Side-chain edits in a minibinder against a bacterial antitoxin

The starting design is a minibinder of 65 residues, modelled with two helices lying against a largely helical surface of its target, a bacterial antitoxin.

Target sequence: MRDNELILEILHQIQESAQKVIQRFQIISKPNDFTDTSNGVEKMDAICMMLIVIGESLKKLDKLTDNDLLSKYPDIDWKKAKGMRDIITHHYADINADTVFFTCKRKIPDLLVTIQKIINDLKV

Starting binder sequence: MSKKTKKLINAIARLVRDYKAAVKDFIGGGGDPKTLKDIEDTFESVHADLVEELKDSIKEDIKNS

Co-folded model of the target and the binder:
């Protein structure tokens, strides 16, 4: 497999994962929607796993590209994006609905736009 | 048991809960099998990392007891 094909495959996986987060978030209008019902809690937990997936995929991408790809797109805080596993599991063990809500509402849409831009730039 | 060891136990429990929710949501909603594979591989990798961190933390607790 050529390196460019593997890079695009990982980028498409990140794109799919970010789209799934946005889709699951569509019915969430406020942080308490995550906590007030068991269905909301299950959505929050699934979203948290998808955020970890995105972070780990970004780490793989950096390793594969020797840190020379994501750094070209500085509008995203890649350190925070890659660190979502640590934030969710280690440093914010009681991660609350507000943090997940902010990430979904503000950070993931920007990430998706930038991932699509990277994909388009690599296809040229 | 140290704070660090307790936090790592809780982190592993949280990861398992999140993984189960993601798999349930994926099965209920359908989707690309490659996405489910990514969820599974990520879980295995992160879980292994946390277990190693836990082992190290327990060794440190015993050393300091």
């Amino acid at each position: 497999m050529r390196d460019n094909e593997l890079i695009l495959e990982i980028l498409h996986q990140i794109q799919e994962s970010a789209q799934k987060v946005i889709q699951r978030f569509q019915i969430i209008s406020k942080p308490n929607d995550f906590t007030d019902t068991s269905n909301g809690v299950e959505k929050m937990d699934a979203i948290c796993m998808m955020l970890i997936v995105i972070g780990e995929s970004l780490k793989k991408l950096d390793k594969l590209t020797d840190n020379d790809l994501l750094s070209k797109y500085p509008d995203i805080d890649w350190k925070k994006a890659k660190g979502m596993r640590d934030i969710i599991t280690h440093h914010y063990a009681d991660i609350n609905a507000d943090t997940v809500f902010f990430t979904c509402k503000r950070k993931i849409p920007d990430l998706l736009v930038t991932i699509q831009k990277i994909i388009n730039d690599l296809k040229v | 048991m140290s704070k660090k060891t307790k936090k790592l136990i809780n982190a592993i429990a949280r990861l398992v809960r999140d993984y189960k929710a993601a798999v349930k949501d994926f099965i209920g909603g359908g989707g690309d099998p490659k996405t489910l594979k990514d969820i599974e591989d990520t879980f295995e990798s992160v879980h292994a990392d946390l277990v190693e961190e836990l082992k190290d933390s327990i060794k440190e607790d015993i050393k300091n007891s």

Every structure and outcome here comes from computational prediction, with nothing measured in a laboratory.

On the binder's first helix, Ala11 rests on the target's Thr89, while Asp18, Ala21 and Ala22 cover the target's Asp45, Ala46 and Met49. Binder Arg17, Lys24 and Asp25 form salt bridges with target Asp45, Glu42 and Arg24, respectively. On the second helix, Ile39, Thr42 and Val46 follow the target from Met49 to Glu56, Asp49 pairs with target Arg85, and Leu50 meets target His90. Each variant is made from the best design so far, called the template, and compared with it.

How does predicted affinity change with Leu50Met? It falls sharply. Leucine at this second-helix position lies against the target's His90, whereas methionine settles on neighbouring Thr89. Both side chains are hydrophobic, so the loss may come down to shape, with the flexible, unbranched methionine fitting less snugly.

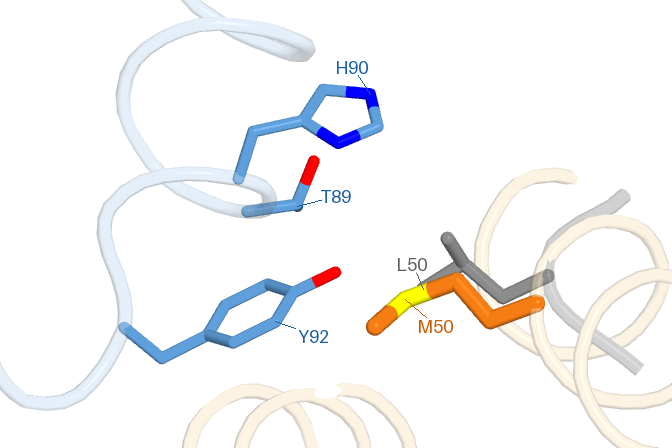
Close-up of Leu50Met, with the old side chain in gray, the new one in orange, and target residues Thr89, His90 and Tyr92 in blue. Dashes in these pictures mark polar contacts in a single prediction; the text follows the consensus of the predictions, so the two can differ.

Were the binder to carry Arg14Pro, how would it fare? Likely worse than the template. Arg14, on the first helix, only grazes the target's Asp45, Cys48, Ile88 and Ile95. Proline contacts target Tyr92, as binder Ala11 and Leu15 now do too. However, proline lacks the backbone hydrogen-bond donor that a helix relies on, and the resulting strain probably outweighs the added packing.

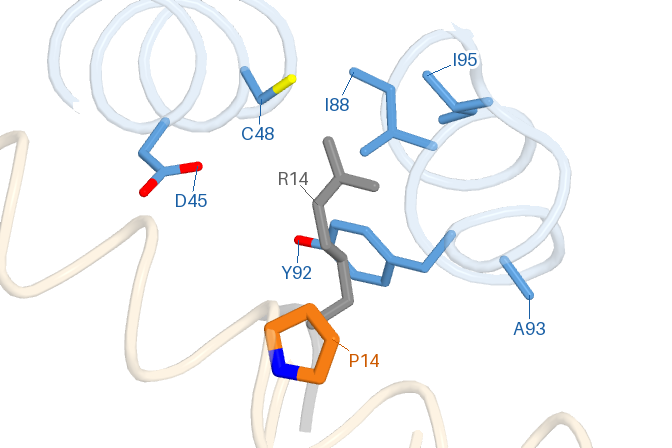
Arg14Pro, shown with target Asp45, Cys48, Ile88, Tyr92, Ala93 and Ile95.

Would Thr42Ile impair recognition of the target? Yes, predicted recognition is severely impaired. From the second helix, Thr42 nestles among the target's Met49, Ile52, Val53 and Glu56. With isoleucine the binder cannot be placed reliably, so there are no new contacts to examine. The site may be too tight for a larger side chain, or it may favor a hydroxyl near the glutamate.

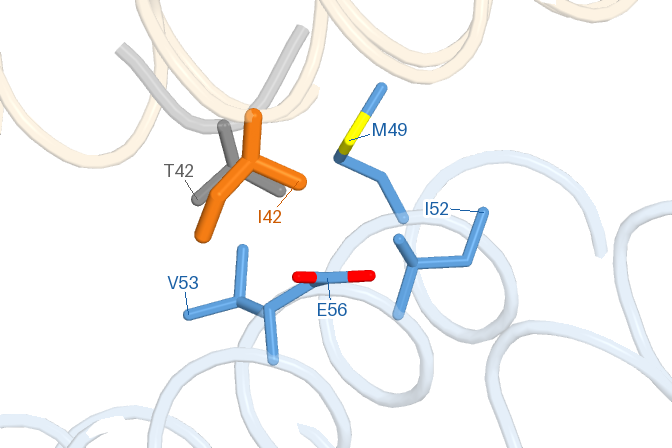
Thr42Ile, shown with target Met49, Ile52, Val53 and Glu56.

What does Asp25Asn do to predicted affinity? It lowers it greatly. Asp25, on the first helix, touches the target's Ala46 and makes a salt bridge with its Arg24, while the variant's binding position is uncertain. Asparagine keeps nearly the same shape but has no charge, which suggests that the charge pairing helps anchor the binder.

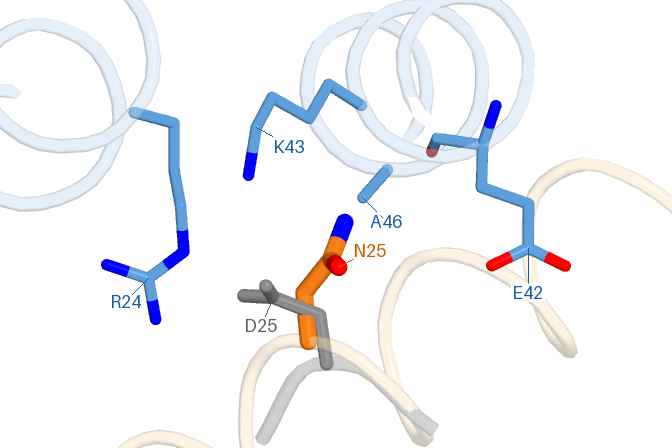
Asp25Asn, laid onto the template's pose, with target Arg24, Glu42, Lys43 and Ala46.

How would a binder with Ala21Ile compare with the template? It would likely do worse. Isoleucine meets the same target residues as alanine, Asp45 and Ala46, but contacts shift elsewhere. Binder Leu15, Tyr19 and Phe26 gain packing, while Lys24 loses its bridge to target Glu42, and Thr42 and Val46 lose target Met49 and Glu56, respectively. The extra bulk seems to push the first helix into a poorer seat.

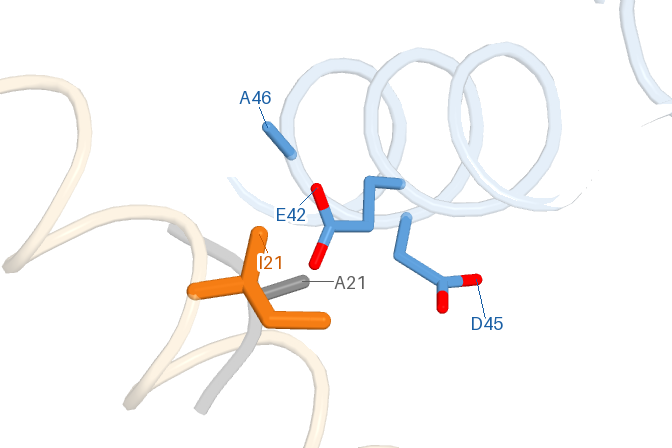
Ala21Ile beside target Glu42, Asp45 and Ala46.

Would recognition suffer with Leu50Val? Yes, it is predicted to suffer. The shorter valine gives up leucine's contact with target His90 and only brushes Thr89. Elsewhere, binder Thr35 gains target Lys20, and binder Ile39 loses target Met49. Together with the methionine result, this suggests that both leucine's reach and its shape suit the position.

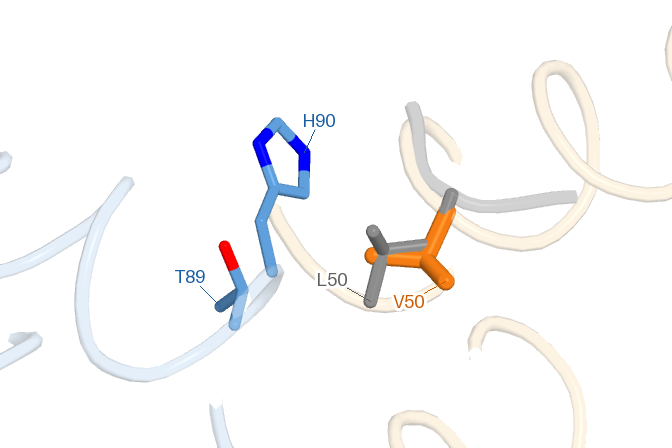
Leu50Val beside target Thr89 and His90.

What happens to predicted affinity with Ala11Tyr? It falls. Alanine and tyrosine at this first-helix position both rest on the target's Thr89, and the large ring finds no additional partner. The contacts do not explain the decline.

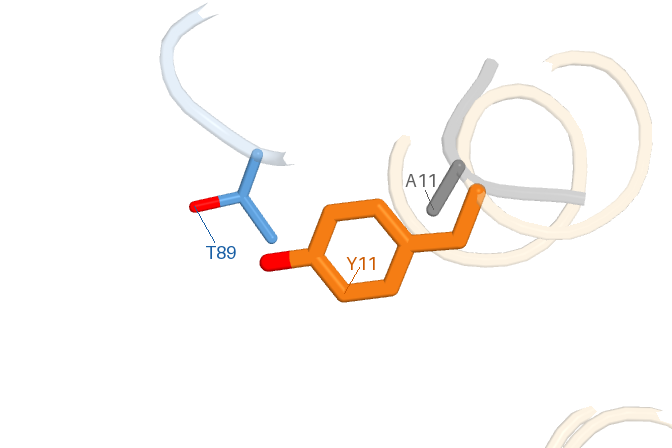
Ala11Tyr, shown with target Thr89.

If the binder carried Asp18Leu, how would it fare? Likely better, and this variant becomes the template. Asp18, on the first helix, lies against the target's Asp45 and Met49, putting like charges close together. Leucine keeps both neighbours and adds target Cys48. Binder Thr35 and Leu50 also gain target Lys20 and Thr89, respectively, though binder Ile39 loses Met49. The benefit plausibly comes from replacing a repelling charge with a hydrophobic side chain that fills the space.

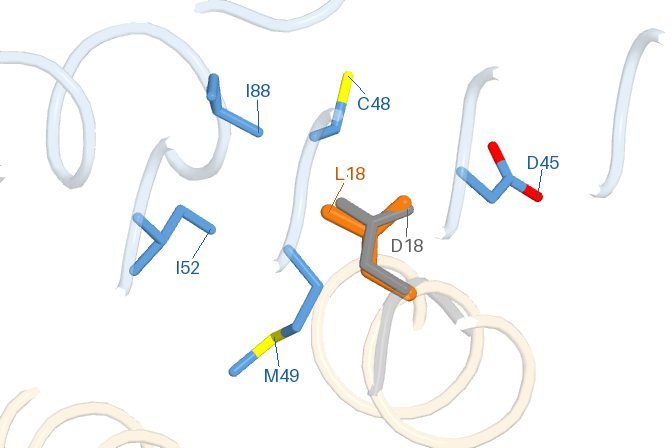
Asp18Leu among target Asp45, Cys48, Met49, Ile52 and Ile88.

Is it true that Thr42Asn would impair recognition? It is, with predicted binding weaker than that of the Leu18 template. Threonine touches target Met49, Ile52, Val53 and Glu56, but asparagine retains only Val53. Its amide probably suits this mostly nonpolar patch poorly. Since hydrophobic isoleucine also does badly, threonine's compact shape may matter more than polarity alone.

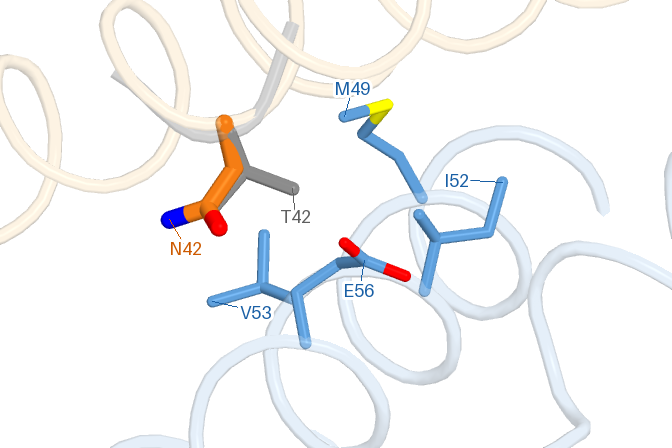
Thr42Asn among target Met49, Ile52, Val53 and Glu56.

How does predicted affinity respond to Ala22Lys? It drops steeply. Ala22, on the first helix, sits against target Met49. Lysine extends that contact to target Ala46 and Met50 but brings its positive charge near target Arg24. Binder Ala11 also loses target Thr89, and binder Arg17 loses a hydrogen bond to target Tyr92. Repulsion and crowding probably cost more than the wider contact returns.

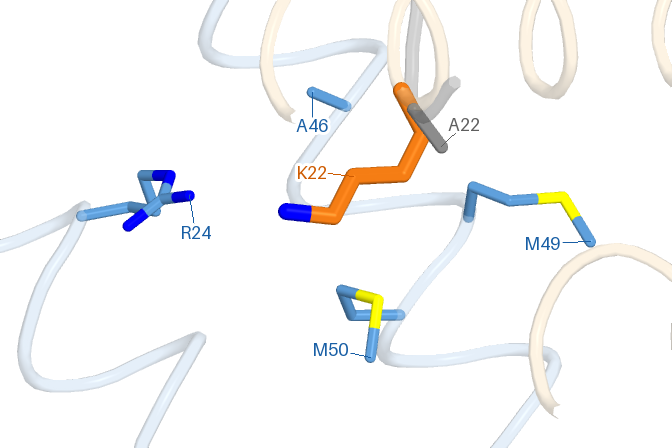
Ala22Lys, shown with target Arg24, Ala46, Met49 and Met50.

Where would Leu18Ala stand relative to the template? Likely far below it, so Leu18 stays. Alanine touches target Asp45 and Tyr92 but gives up leucine's packing on Cys48 and Met49. Binder Arg14 and Ile39 gain contacts, while Ala11 and Arg17 lose theirs with target Thr89 and Tyr92. Alanine is uncharged too, so leucine's advantage appears to depend on filling this hydrophobic patch, beyond simply removing aspartate's charge.

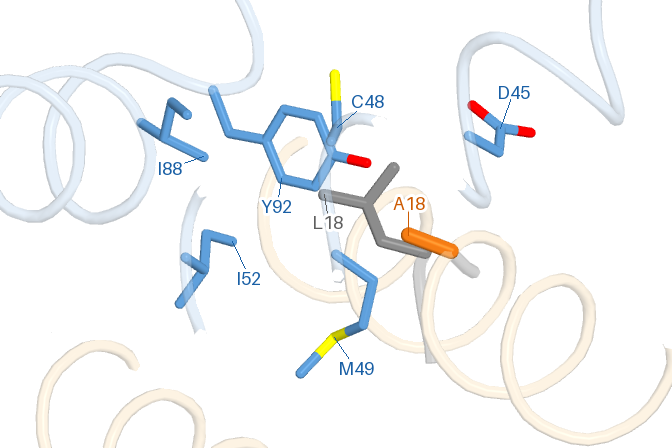
Leu18Ala among target Asp45, Cys48, Met49, Ile52, Ile88 and Tyr92.

Would Lys24His weaken recognition of the target? No, predicted recognition stays about steady, and the template keeps Lys24. On the first helix, lysine's salt bridge with target Glu42 gives way to a hydrogen bond and packing from histidine, and binder Ala22 gains target Ala46. One polar interaction seems able to stand in for another here.

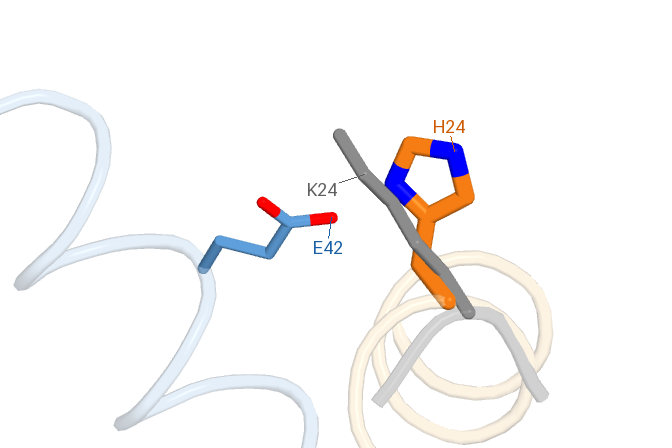
Lys24His beside target Glu42.

What change in predicted affinity follows from Phe26Glu? It rises, and Glu26 joins Leu18 in the template. The phenylalanine on the first helix hardly reaches target Arg24, whereas glutamate forms salt bridges with both Lys20 and Arg24 of the target. Binder Ile39 regains target Met49, and binder Asp38 loses target Gln13. The likely explanation is that an underused ring has given way to a charge that complements this basic patch.

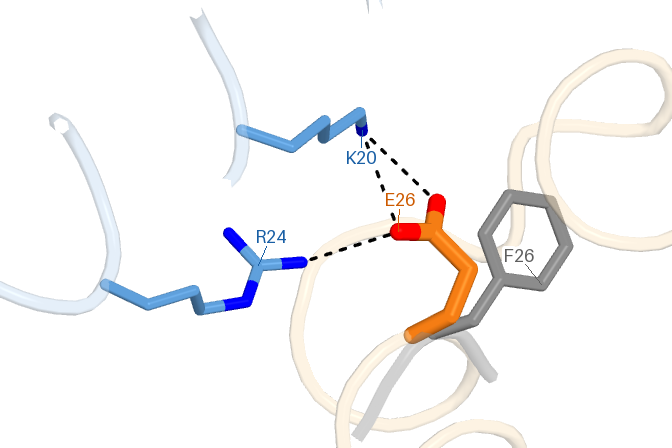
Phe26Glu beside target Lys20 and Arg24.

Were the binder to carry Thr42Trp, how would it compare? Likely far worse than the template. Tryptophan keeps target Val53 and Glu56 and reaches Ser57, but loses threonine's contacts with Met49 and Ile52. The ring is probably too large to sit where threonine does. With the isoleucine and asparagine results, this points to a site that is particular about size and shape.

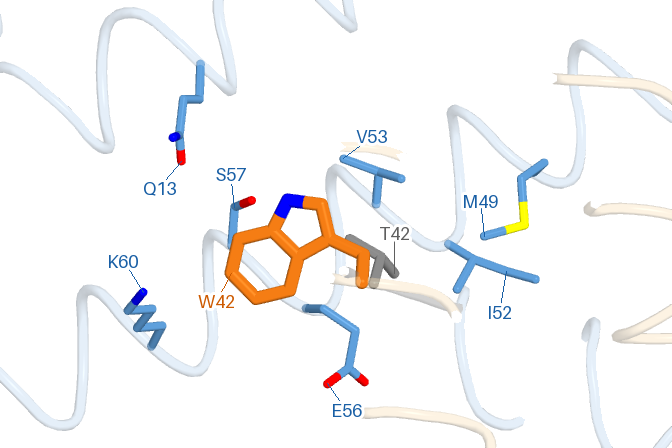
Thr42Trp, shown with target Gln13, Met49, Ile52, Val53, Glu56, Ser57 and Lys60.

Would Arg17Gln impair recognition? No, modelled recognition is about the same, and Arg17 remains in the template. Arginine's salt bridge from the first helix to target Asp45 becomes a hydrogen bond from glutamine. Binder Arg14, a turn away, now makes its own salt bridge with Asp45, which may compensate.

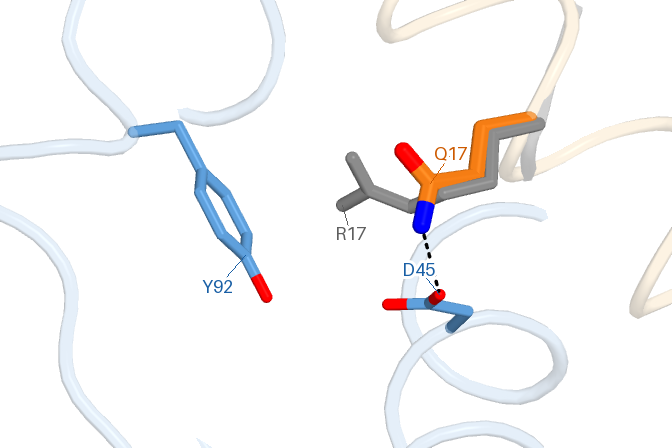
Arg17Gln beside target Asp45 and Tyr92.

How does Leu8Gln affect predicted affinity? It holds roughly steady, and the template keeps Leu8. Both side chains only skim the target's His90, so this first-helix position probably lies too far toward the edge of the interface for the change in polarity to matter much.

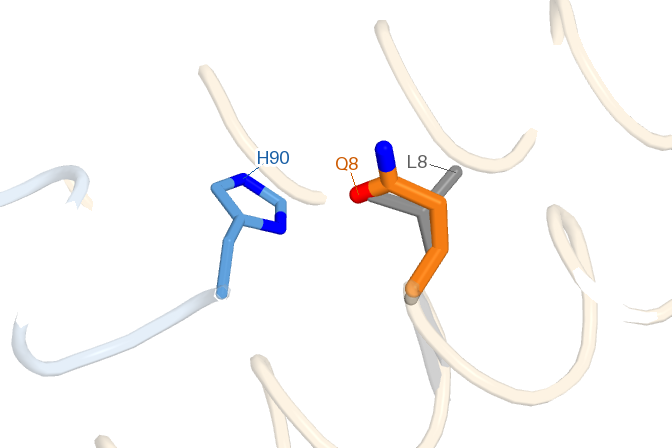
Leu8Gln beside target His90.

The best design overall is Asp18Leu + Phe26Glu. It is predicted to bind far better than the starting design, and its interface is modelled with confidence.

Final binder sequence: MSKKTKKLINAIARLVRLYKAAVKDEIGGGGDPKTLKDIEDTFESVHADLVEELKDSIKEDIKNS

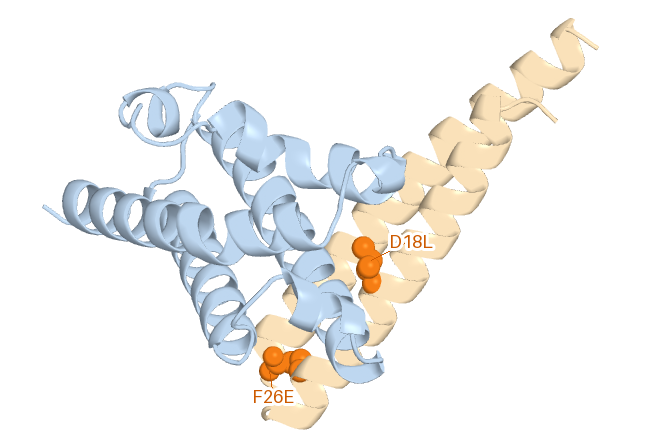
The whole final complex, with the target in pale blue, the binder in pale orange, and the side chains changed by Asp18Leu + Phe26Glu as orange spheres.

Against this target, the predictions favor a closely fitted, mostly nonpolar centre around the target's Met49. Binder position 18 does best with leucine, which reaches target Cys48 and Met49, and binder Ile39 covers target Met49 and Met50. The binder's small Ala21 and Ala22 and its compact Thr42 outperform the replacements tried. Toward the target's Thr89 and His90, the favored binder residues are alanine at 11 and leucine at 50.

Around that centre, the predictions favor complementary charges, especially binder Asp25 and Glu26 facing the basic patch formed by target Lys20, Arg24 and Lys43. Binder positions 17 and 24 are more forgiving, each accepting a hydrogen-bonding side chain in place of a salt bridge, and position 8 tolerates glutamine. The changes to avoid, on these predictions, are proline at 14 in the first helix, extra bulk at 11, 21, 22 or 42, a very small side chain at 18, loss of the charge at 25, and like charges beside the target's Asp45 or Arg24.